# Teaching a nanobody to grip a winged helix-turn-helix protein

The target is a winged helix-turn-helix transcriptional regulator from *Methanobrevibacter* sp., and the chain used here may be just one domain of it. Proteins of this family typically bind DNA and help switch genes on or off.

Target sequence: MVNPKELFEECPVAMGVELIKRKWLLLIVRDIYSGKTHFNEFKKENPGITNRVLSNCLKDMEEKGLIVKITSGKNQFDTEYHLTERGEKLNHVLYALGSYMAETDPYFDKFDEKQRAEIKSYLKNKYDIKVDF

The binder is a nanobody, a single antibody domain that usually meets its target through three loops, CDR1 to CDR3. Its residues are numbered sequentially along the chain, not by an antibody scheme.

Starting binder sequence: EVQLVESGGGVVQPGGSLRLSCVASRIDYSIKRAAWYRQTPGNQRDWLATIGTYGGTDYADSVKGRFTVSRDNAKNTVYLQMNSLRPEDTALYYCRDLRDSYWGQGTLVTVSS

In silico complex, binder last:
């Protein structure tokens, strides 16, 4: 009888945590997923992030194959950041995180059951989630 | 190789309305997540609105309440309805499928009296 743990030596959950462990990484993915492309847009959406931290996060995300840096015009200030196919698939993680918080965090106790269902439906549609796991 | 083609721009007076359209350059390409942007000379493209594959929408604060993004899947077309236009909305408008990195030529909107 095959023990499922014998199918792999590294825990996929631990690998995922290592991939996304930077504090701001998932928030930057959220911003790019919504269509934002510029450094100053990520700064605006994430109060408290410093230029150094954001720059290092973007560099790390590039090295991990989650984003690509694209020049969209002839000017250097036209630098844009776009998700790769690998980066795009983090939409499931964003949905799961948002859904979990909507279900468990006291902040959401102010909403009734119908409103909480609407919030989860909004997140599902925002992140293109097909419920087919 | 596939890019979205914008149309519907023109000259309108302040307070007026325009509807922009966005279609794929290839008939066999289904638009998924799409977004609208605008750009003035010497500045970066600013994100305005996004519509997801299943119709979920999101808007920049600067256009919320005045602009509406929508889609017609039977026509494989994405729209931007712009109401209560102001002179500061004058720009070159772009749409893009967010899975792709290509930009089209855009469509010019001029709001002036």
């Amino acid at each position: 009888m095959v023990n499922p743990k014998e199918l792999f030596e590294e825990c996929p959950v631990a690998m995922g945590v290592e991939l996304i462990k930077r504090k701001w990484l998932l928030l930057i993915v959220r911003d790019i997923y919504s269509g934002k492309t510029h450094f100053n847009e990520f700064k605006k959406e994430n109060p408290g992030i410093t230029n150094r931290v954001l720059s290092n996060c973007l560099k790390d995300m590039e090295e991990k194959g989650l984003i690509v840096k694209i020049t969209s015009g002839k000017n250097q200030f036209d630098t844009e950041y776009h998700l790769t196919e690998r980066g795009e698939k983090l939409n499931h993680v964003l949905y799961a995180l948002g859904s979990y918080m909507a279900e468990t965090d006291p902040y959401f106790d102010k909403f009734d059951e119908k409103q909480r269902a609407e919030i989860k439906s909004y997140l599902k549609n925002k992140y293109d989630i097909k419920v087919d796991f | 190789e596939v890019q979205l083609v914008e149309s519907g721009g023109g000259v309108v007076q302040p307070g007026g309305s325009l509807r922009l359209s966005c279609v794929a350059s290839r008939i066999d390409y289904s638009i998924k997540r799409a977004a609208w942007y605008r750009q003035t000379p010497g500045n970066q493209r600013d994100w305005l609105a996004t519509i997801g594959t299943y119709g979920g929408t999101d808007y920049a604060d600067s256009v919320k309440g005045r602009f509406t993004v929508s889609r017609d899947n039977a026509k494989n077309t994405v729209y931007l309805q712009m109401n209560s236009l102001r002179p500061e909305d004058t720009a070159l408008y772009y749409c893009r499928d967010l899975r792709d990195s290509y930009w089209g030529q855009g469509t010019l909107v001029t709001v002036s009296s």

Everything here is computed: the structures are models, and effects on binding are judged in silico from how a model scores the interface, not from any measurement.

## The site and the starting interface

The modelled site is mostly polar and carries charges of both signs. The target offers acidic E41, E80, E88 and D128, basic K126 and K130, and a loop running from G35 to H38. Among these sit a few less polar surfaces, including Y33, I70 and H82.

In the starting model, the binder's R33 in CDR1 forms salt bridges with the target's E88 and D128. In CDR2, T50 hydrogen-bonds to the backbone of S34, T53 and Y54 meet D128, and D58 forms a salt bridge with K126. In CDR3, R96 hydrogen-bonds to H82 and L98 packs against G35. The framework joins in too: Y37 and W47 cover the G35 loop, while R45 pairs with E80.

Each trial changes one binder residue in the reference, the best design so far. A mutation is carried forward only if the prediction improves.

## Trial 1: Y54F

The way I see it, Y54F is a non-event for binding, at least as predicted. Y54 sits in CDR2, where its ring packs against the target's D128 and K130. F54 keeps that packing, and its backbone gains a hydrogen bond to D128. The two side chains differ only by a hydroxyl, so the ring probably does most of the work here. The reference stays as it was.

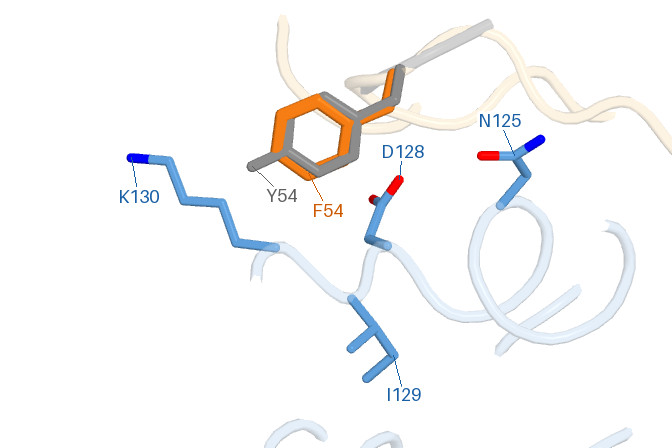
Y54F beside the target's N125, D128, I129 and K130, with the old side chain in gray, the new one in orange and target residues in blue. Each close-up shows one of several predicted models, with close polar atoms joined by dashes; only those that persist from model to model count as bonds in the text.

## Trial 2: S101G

Assuming the binder acquires S101G, the complex with the target is predicted to be about as stable as before. S101 lies in CDR3 and has no steady contact with the target. G101 only grazes H82. Elsewhere in the model, D58 loses its salt bridge with K126 and W103 loses its contacts with E80, yet the prediction hardly moves. Removing a side chain that was doing little plausibly costs little. The reference is unchanged.

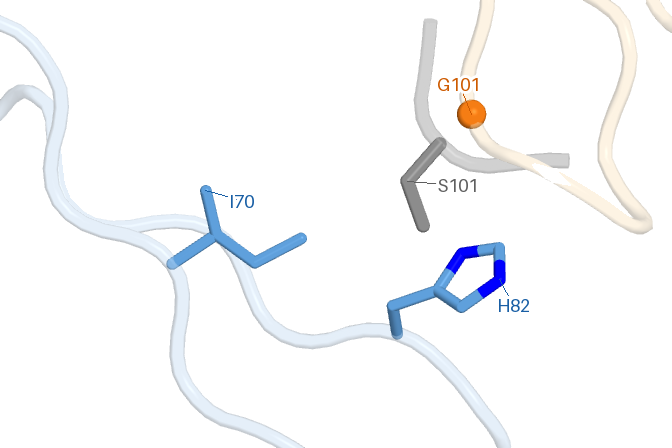
S101G near the target's I70 and H82.

## Trial 3: Y54T

If the binder takes on Y54T, its engagement with the target will likely be preserved. This is a harsher test of position 54 than phenylalanine, because the ring disappears altogether. T54 makes only slight contact with the target's N125 and D128, and D58 loses its salt bridge with K126. The contacts alone would suggest a weaker complex, so they don't explain the flat result. The reference stands.

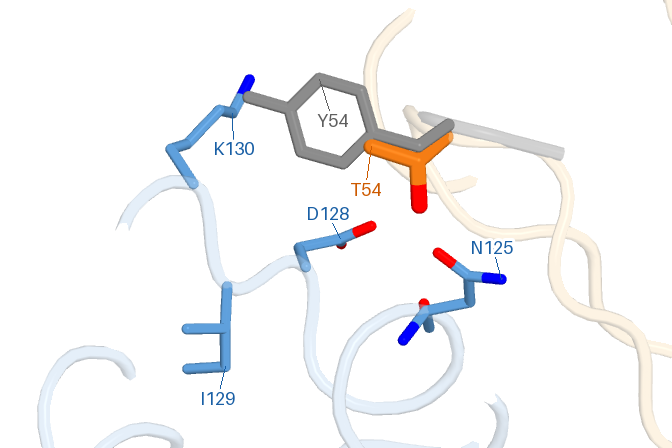
Y54T near the target's N125, D128, I129 and K130.

## Trial 4: Y54K

Predicted outcome of Y54K: it strongly destabilizes the complex with the target. The model no longer settles on a reliable placement for the binder, so there are no new contacts to interpret. Phenylalanine and threonine, both uncharged, were tolerated here. Lysine brings a positive charge close to the target's K126 and K130, and repulsion is a likely reason for the failure. The mutation is dropped.

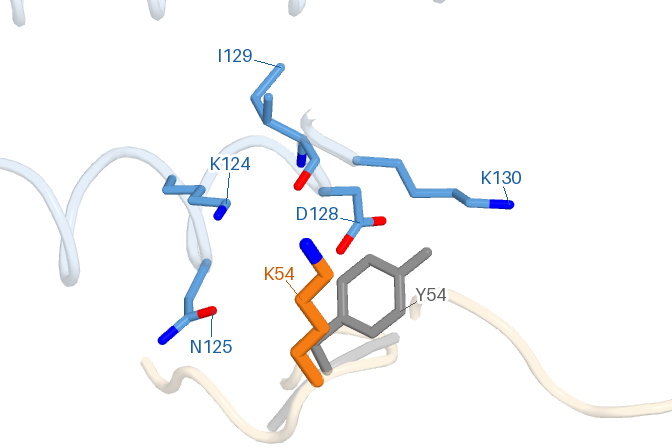
Y54K laid onto the earlier design's pose, with the target's K124, N125, D128, I129 and K130.

## Trial 5: T53R

The way I see it, T53R is a predicted non-event for binding. T53, also in CDR2, meets the target's D128 through both its side chain and its backbone. R53 keeps the backbone hydrogen bond but loses the one made by the side chain. In CDR3, S101 now packs on H82. Arginine's positive charge is at least compatible with acidic D128, which may be why this swap is tolerated. The reference does not change.

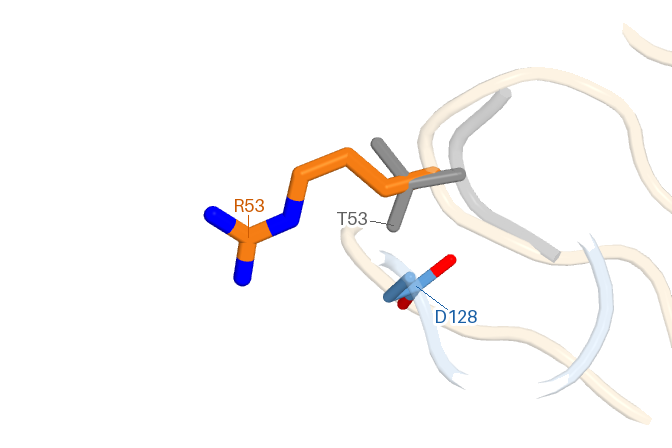
T53R beside the target's D128.

## Trial 6: T57S

Assuming the binder acquires T57S, the complex with the target should, by prediction, be about as stable as before. T57 sits near the end of CDR2 and makes only light contact with the target's Y122. S57 gains backbone hydrogen bonding with N125, and Q44 picks up a hydrogen bond to H38. These additions bring no predicted benefit. Serine and threonine are both small and carry a hydroxyl, so a small effect is unsurprising. The reference remains in place.

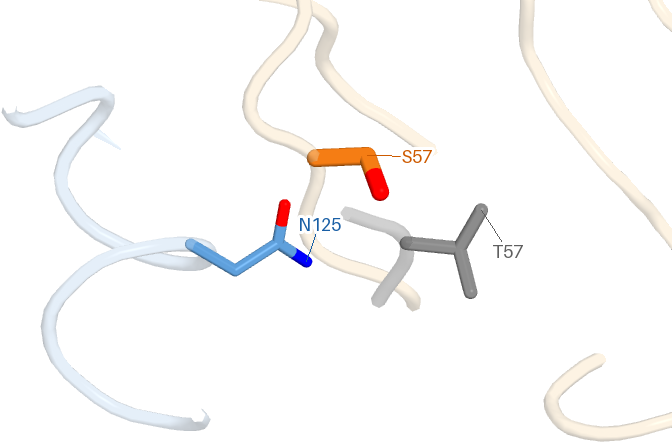
T57S near the target's N125.

## Trial 7: D100W

If the binder takes on D100W, its engagement with the target will likely be preserved. D100 is a CDR3 residue without a steady target contact. Tryptophan is far larger and more hydrophobic, but W100 merely brushes H82. S101 gains packing on H82, while D58 loses its salt bridge with K126. A large aromatic ring probably adds little when it finds no surface to cover. The reference carries on unchanged.

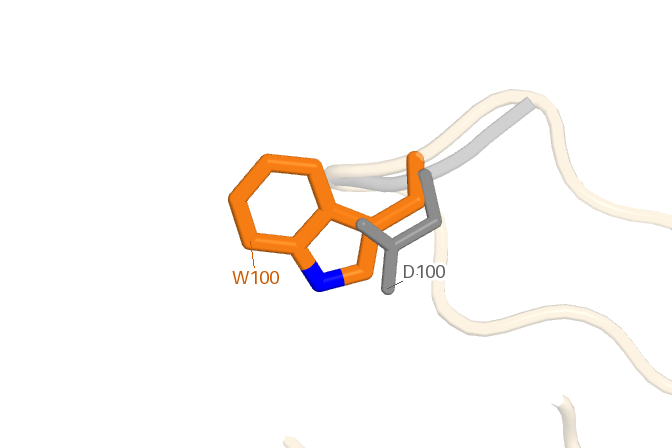
D100W in CDR3, with no target residue close enough to be drawn.

## Trial 8: S101P

Predicted outcome of S101P: it strongly stabilizes the complex with the target. This is the CDR3 position where glycine made no difference. S101 had no steady contact, whereas P101 packs on the target's I70 and H82. Proline's nonpolar ring suits a surface that includes an isoleucine, and this new packing is the likeliest source of the gain. S101P is carried forward, and the reference now contains P101.

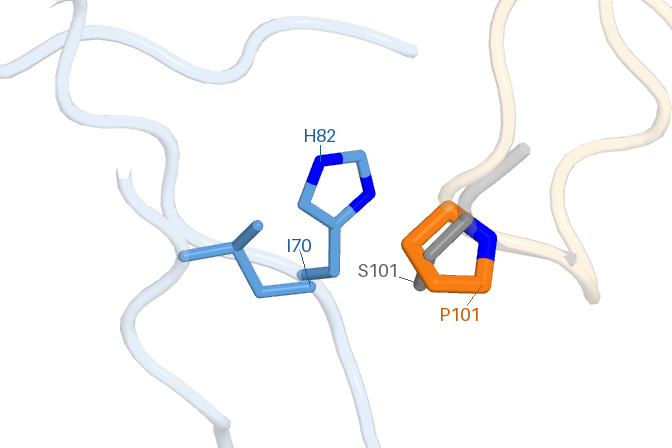
S101P beside the target's I70 and H82.

## Trial 9: G52Y

The way I see it, G52Y is a predicted gain for binding, on top of S101P. G52 is a CDR2 residue that scarcely reaches the target's D128. Y52 packs on S34 and K126, and the backbones of Y54 and G56 gain hydrogen bonds to N125. There is a price: R33 stops packing on D128, and T53 loses its backbone hydrogen bond there. The broad aromatic side chain likely pays for this by covering surface that glycine leaves bare. G52Y is carried forward, so the reference now holds both P101 and Y52.

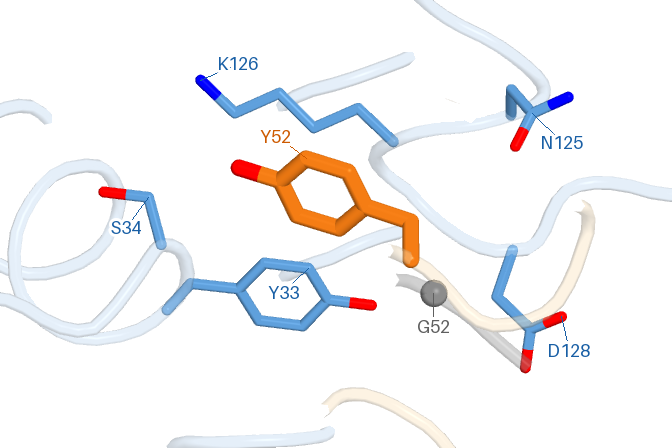
G52Y among the target's Y33, S34, N125, K126 and D128.

## Trial 10: D58M

Assuming the binder acquires D58M, the complex with the target is predicted to be far less stable. In the reference, D58 at the end of CDR2 hydrogen-bonds to the target's Y122 and forms a salt bridge with K126. M58 has no steady target contact, and the whole pose shifts. Y54 loses its packing on D128 and its backbone hydrogen bond to N125. Methionine has no charge to offer K126, which is a plausible cause. The mutation is not kept.

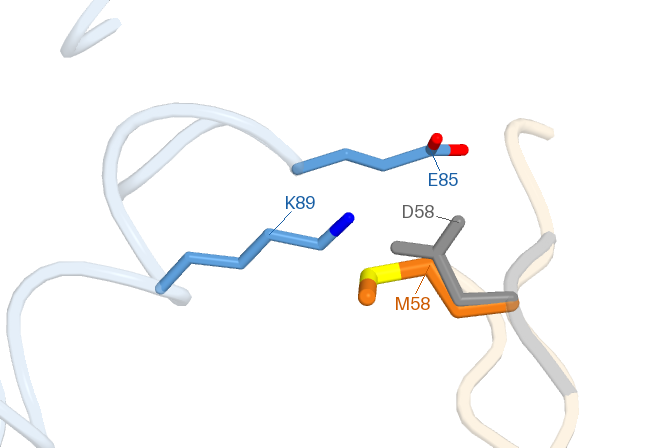
D58M with the old binder laid onto the new pose, near the target's E85 and K89.

## Trial 11: R33Y

If the binder takes on R33Y, its engagement with the target will likely be severely impaired. R33, in CDR1, packs on the target's Y33, hydrogen-bonds to that residue's backbone and forms a salt bridge with E88. With Y33 in the binder, the model finds no placement it can trust. Tyrosine could still offer a ring and a hydroxyl, but not the positive charge that answers E88, and that loss probably matters most. R33 stays in the reference.

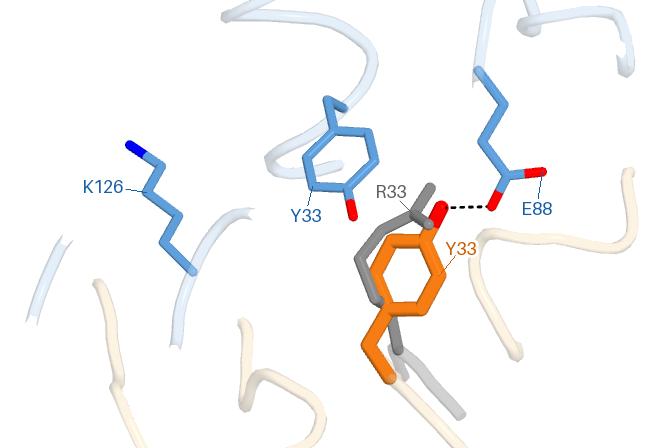
R33Y near the target's Y33, E88 and K126.

## Trial 12: D58S

Predicted outcome of D58S: it strongly destabilizes the complex with the target. Serine is small and polar where methionine was long and greasy, yet the result is similar. S58 makes no steady target contact, the pose shifts again, and R96 stops packing on H82. What the two replacements share is the loss of aspartate's negative charge opposite K126, so that remains the simplest explanation. The reference keeps D58.

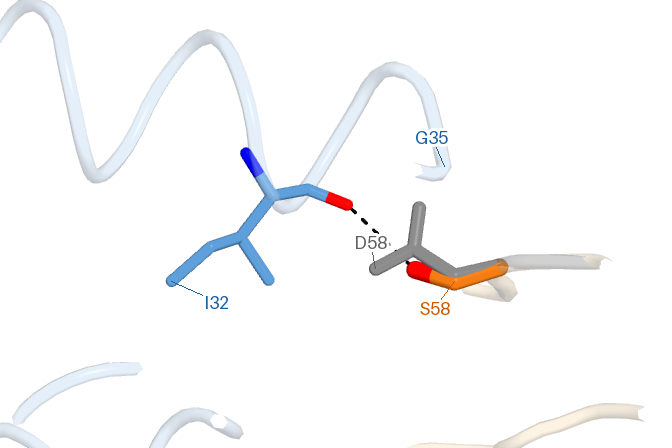
D58S with the old binder laid onto the new pose, near the target's I32 and G35.

## Trial 13: Y52H

The way I see it, Y52H is a predicted loss for binding. H52 still packs on the target's K126 and hydrogen-bonds to its backbone, but it no longer packs on S34. Other polar contacts appear: R33 forms a salt bridge with D128, and T53 hydrogen-bonds to the same residue. They don't make up the difference. Histidine's smaller ring probably covers this patch less well than tyrosine's. Y52 is retained.

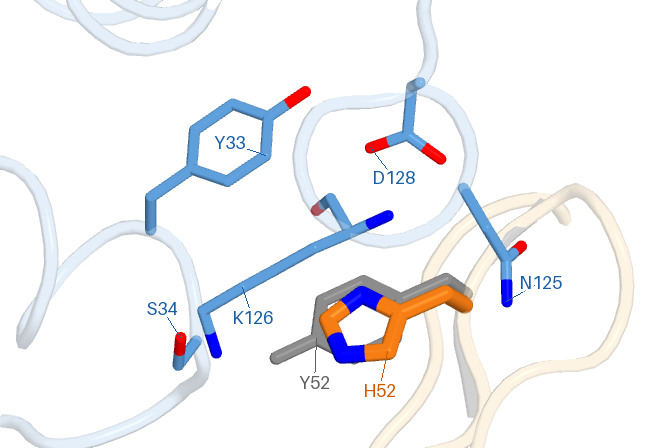
Y52H among the target's Y33, S34, N125, K126 and D128.

## Trial 14: Y52S

Assuming the binder acquires Y52S, the complex with the target is predicted to be less stable. S52 hydrogen-bonds to the backbone of the target's N125, but the packing on S34 and K126 is gone. T53 gains a hydrogen bond to D128, while D58 loses its salt bridge with K126. As with histidine, new polar contacts fail to replace tyrosine's coverage, which points to the large ring as the useful feature. The reference keeps Y52.

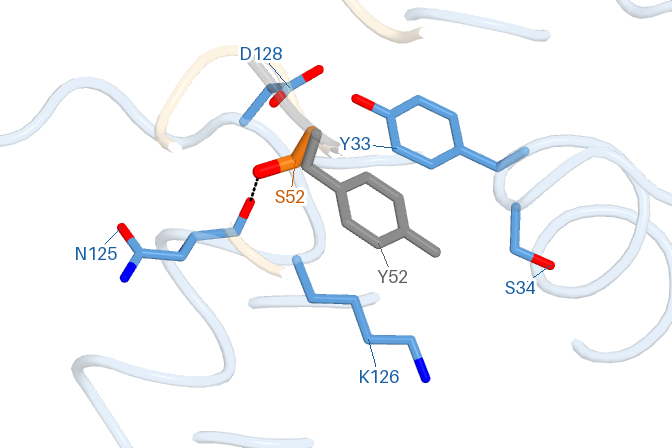
Y52S among the target's Y33, S34, N125, K126 and D128.

## Trial 15: T53R

If the binder takes on T53R, its engagement with the target will likely be preserved. This repeats an earlier mutation, now alongside Y52 and P101. In this setting T53 has only a light contact with the target's D128, and R53 has much the same. Y52 gains packing on the target's Y33, with no predicted benefit. With so little changing at D128, a flat result is reasonable. The reference is unaltered.

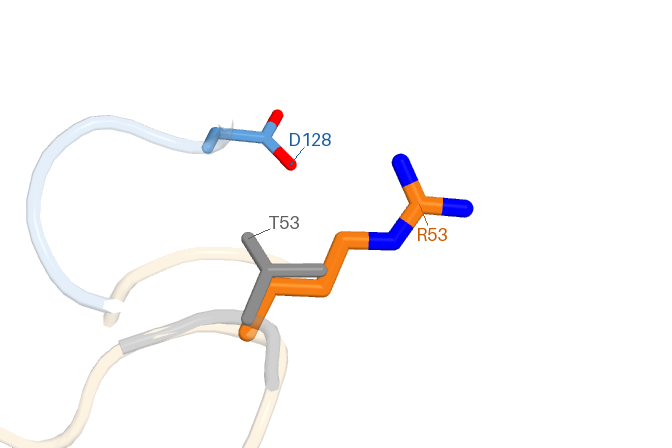
T53R beside the target's D128, in the reference carrying Y52 and P101.

## Trial 16: G55R

Predicted outcome of G55R: it strongly destabilizes the complex with the target. G55, in CDR2, just touches the target's N125. With R55, the model gives no dependable placement, so the contacts can't show what fails. Arginine is both bulky and positively charged, in a loop that runs close to K126, and either property could be to blame. The mutation is rejected.

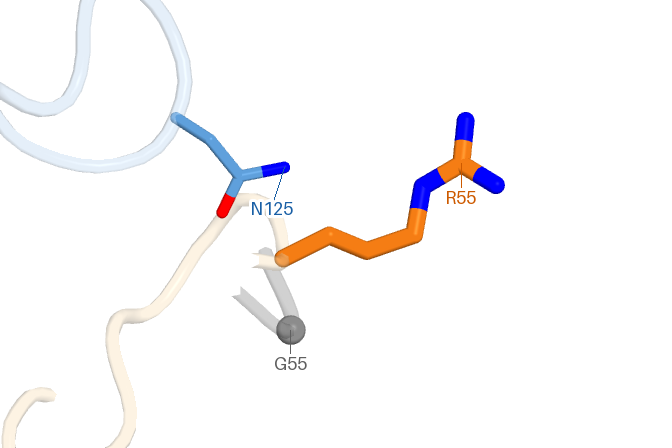
G55R laid onto the earlier design's pose, near the target's N125.

## The best design

The best design carries two mutations from the start, S101P and G52Y, and is predicted to bind far better than the starting binder.

Final binder sequence: EVQLVESGGGVVQPGGSLRLSCVASRIDYSIKRAAWYRQTPGNQRDWLATIYTYGGTDYADSVKGRFTVSRDNAKNTVYLQMNSLRPEDTALYYCRDLRDPYWGQGTLVTVSS

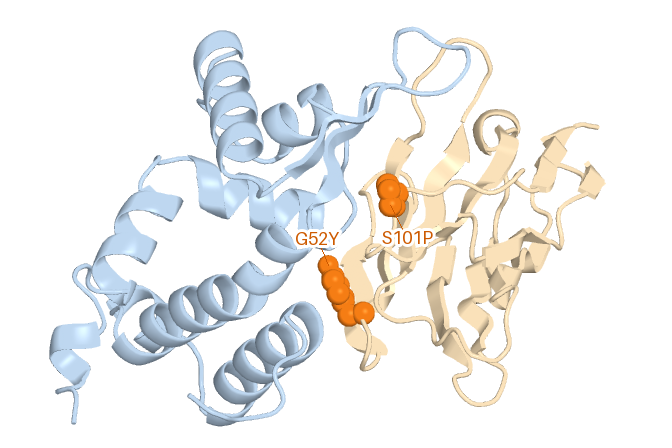
The whole final complex, with the target in pale blue, the binder in pale orange and the changed side chains as orange spheres.

## What this target wants from a binder

The predictions favor a binder that matches the target's charges and then covers the surfaces between them. R33 should stay positive to answer E88, and D58 should stay negative to answer K126. One caution applies to D58: its salt bridge vanished in several models without any predicted penalty, so replacing the residue seems to matter more than losing that one contact.

Two positions reward added coverage. Position 101 favors a compact nonpolar side chain against I70 and H82: proline helped greatly, while glycine did nothing. Position 52 favors a large aromatic one over S34 and K126, since tyrosine beat glycine, histidine and serine.

Other positions are more forgiving. Position 54 accepts tyrosine, phenylalanine or threonine but not lysine, so positive charge is best avoided there. Position 53 tolerates arginine near D128, which shows that a positive charge in CDR2 is not always harmful. T57S and D100W were neutral as well. G55 is best left alone, at least as far as arginine is concerned.

The framework contacts, such as R45 with E80 and W47 over G35 and K36, look useful in the model but were never mutated, so their importance remains open. The broader lesson is that a new contact is not automatically a gain. Here, the predicted improvements came from side chains that filled poorly used space while the key charge pairs stayed in place.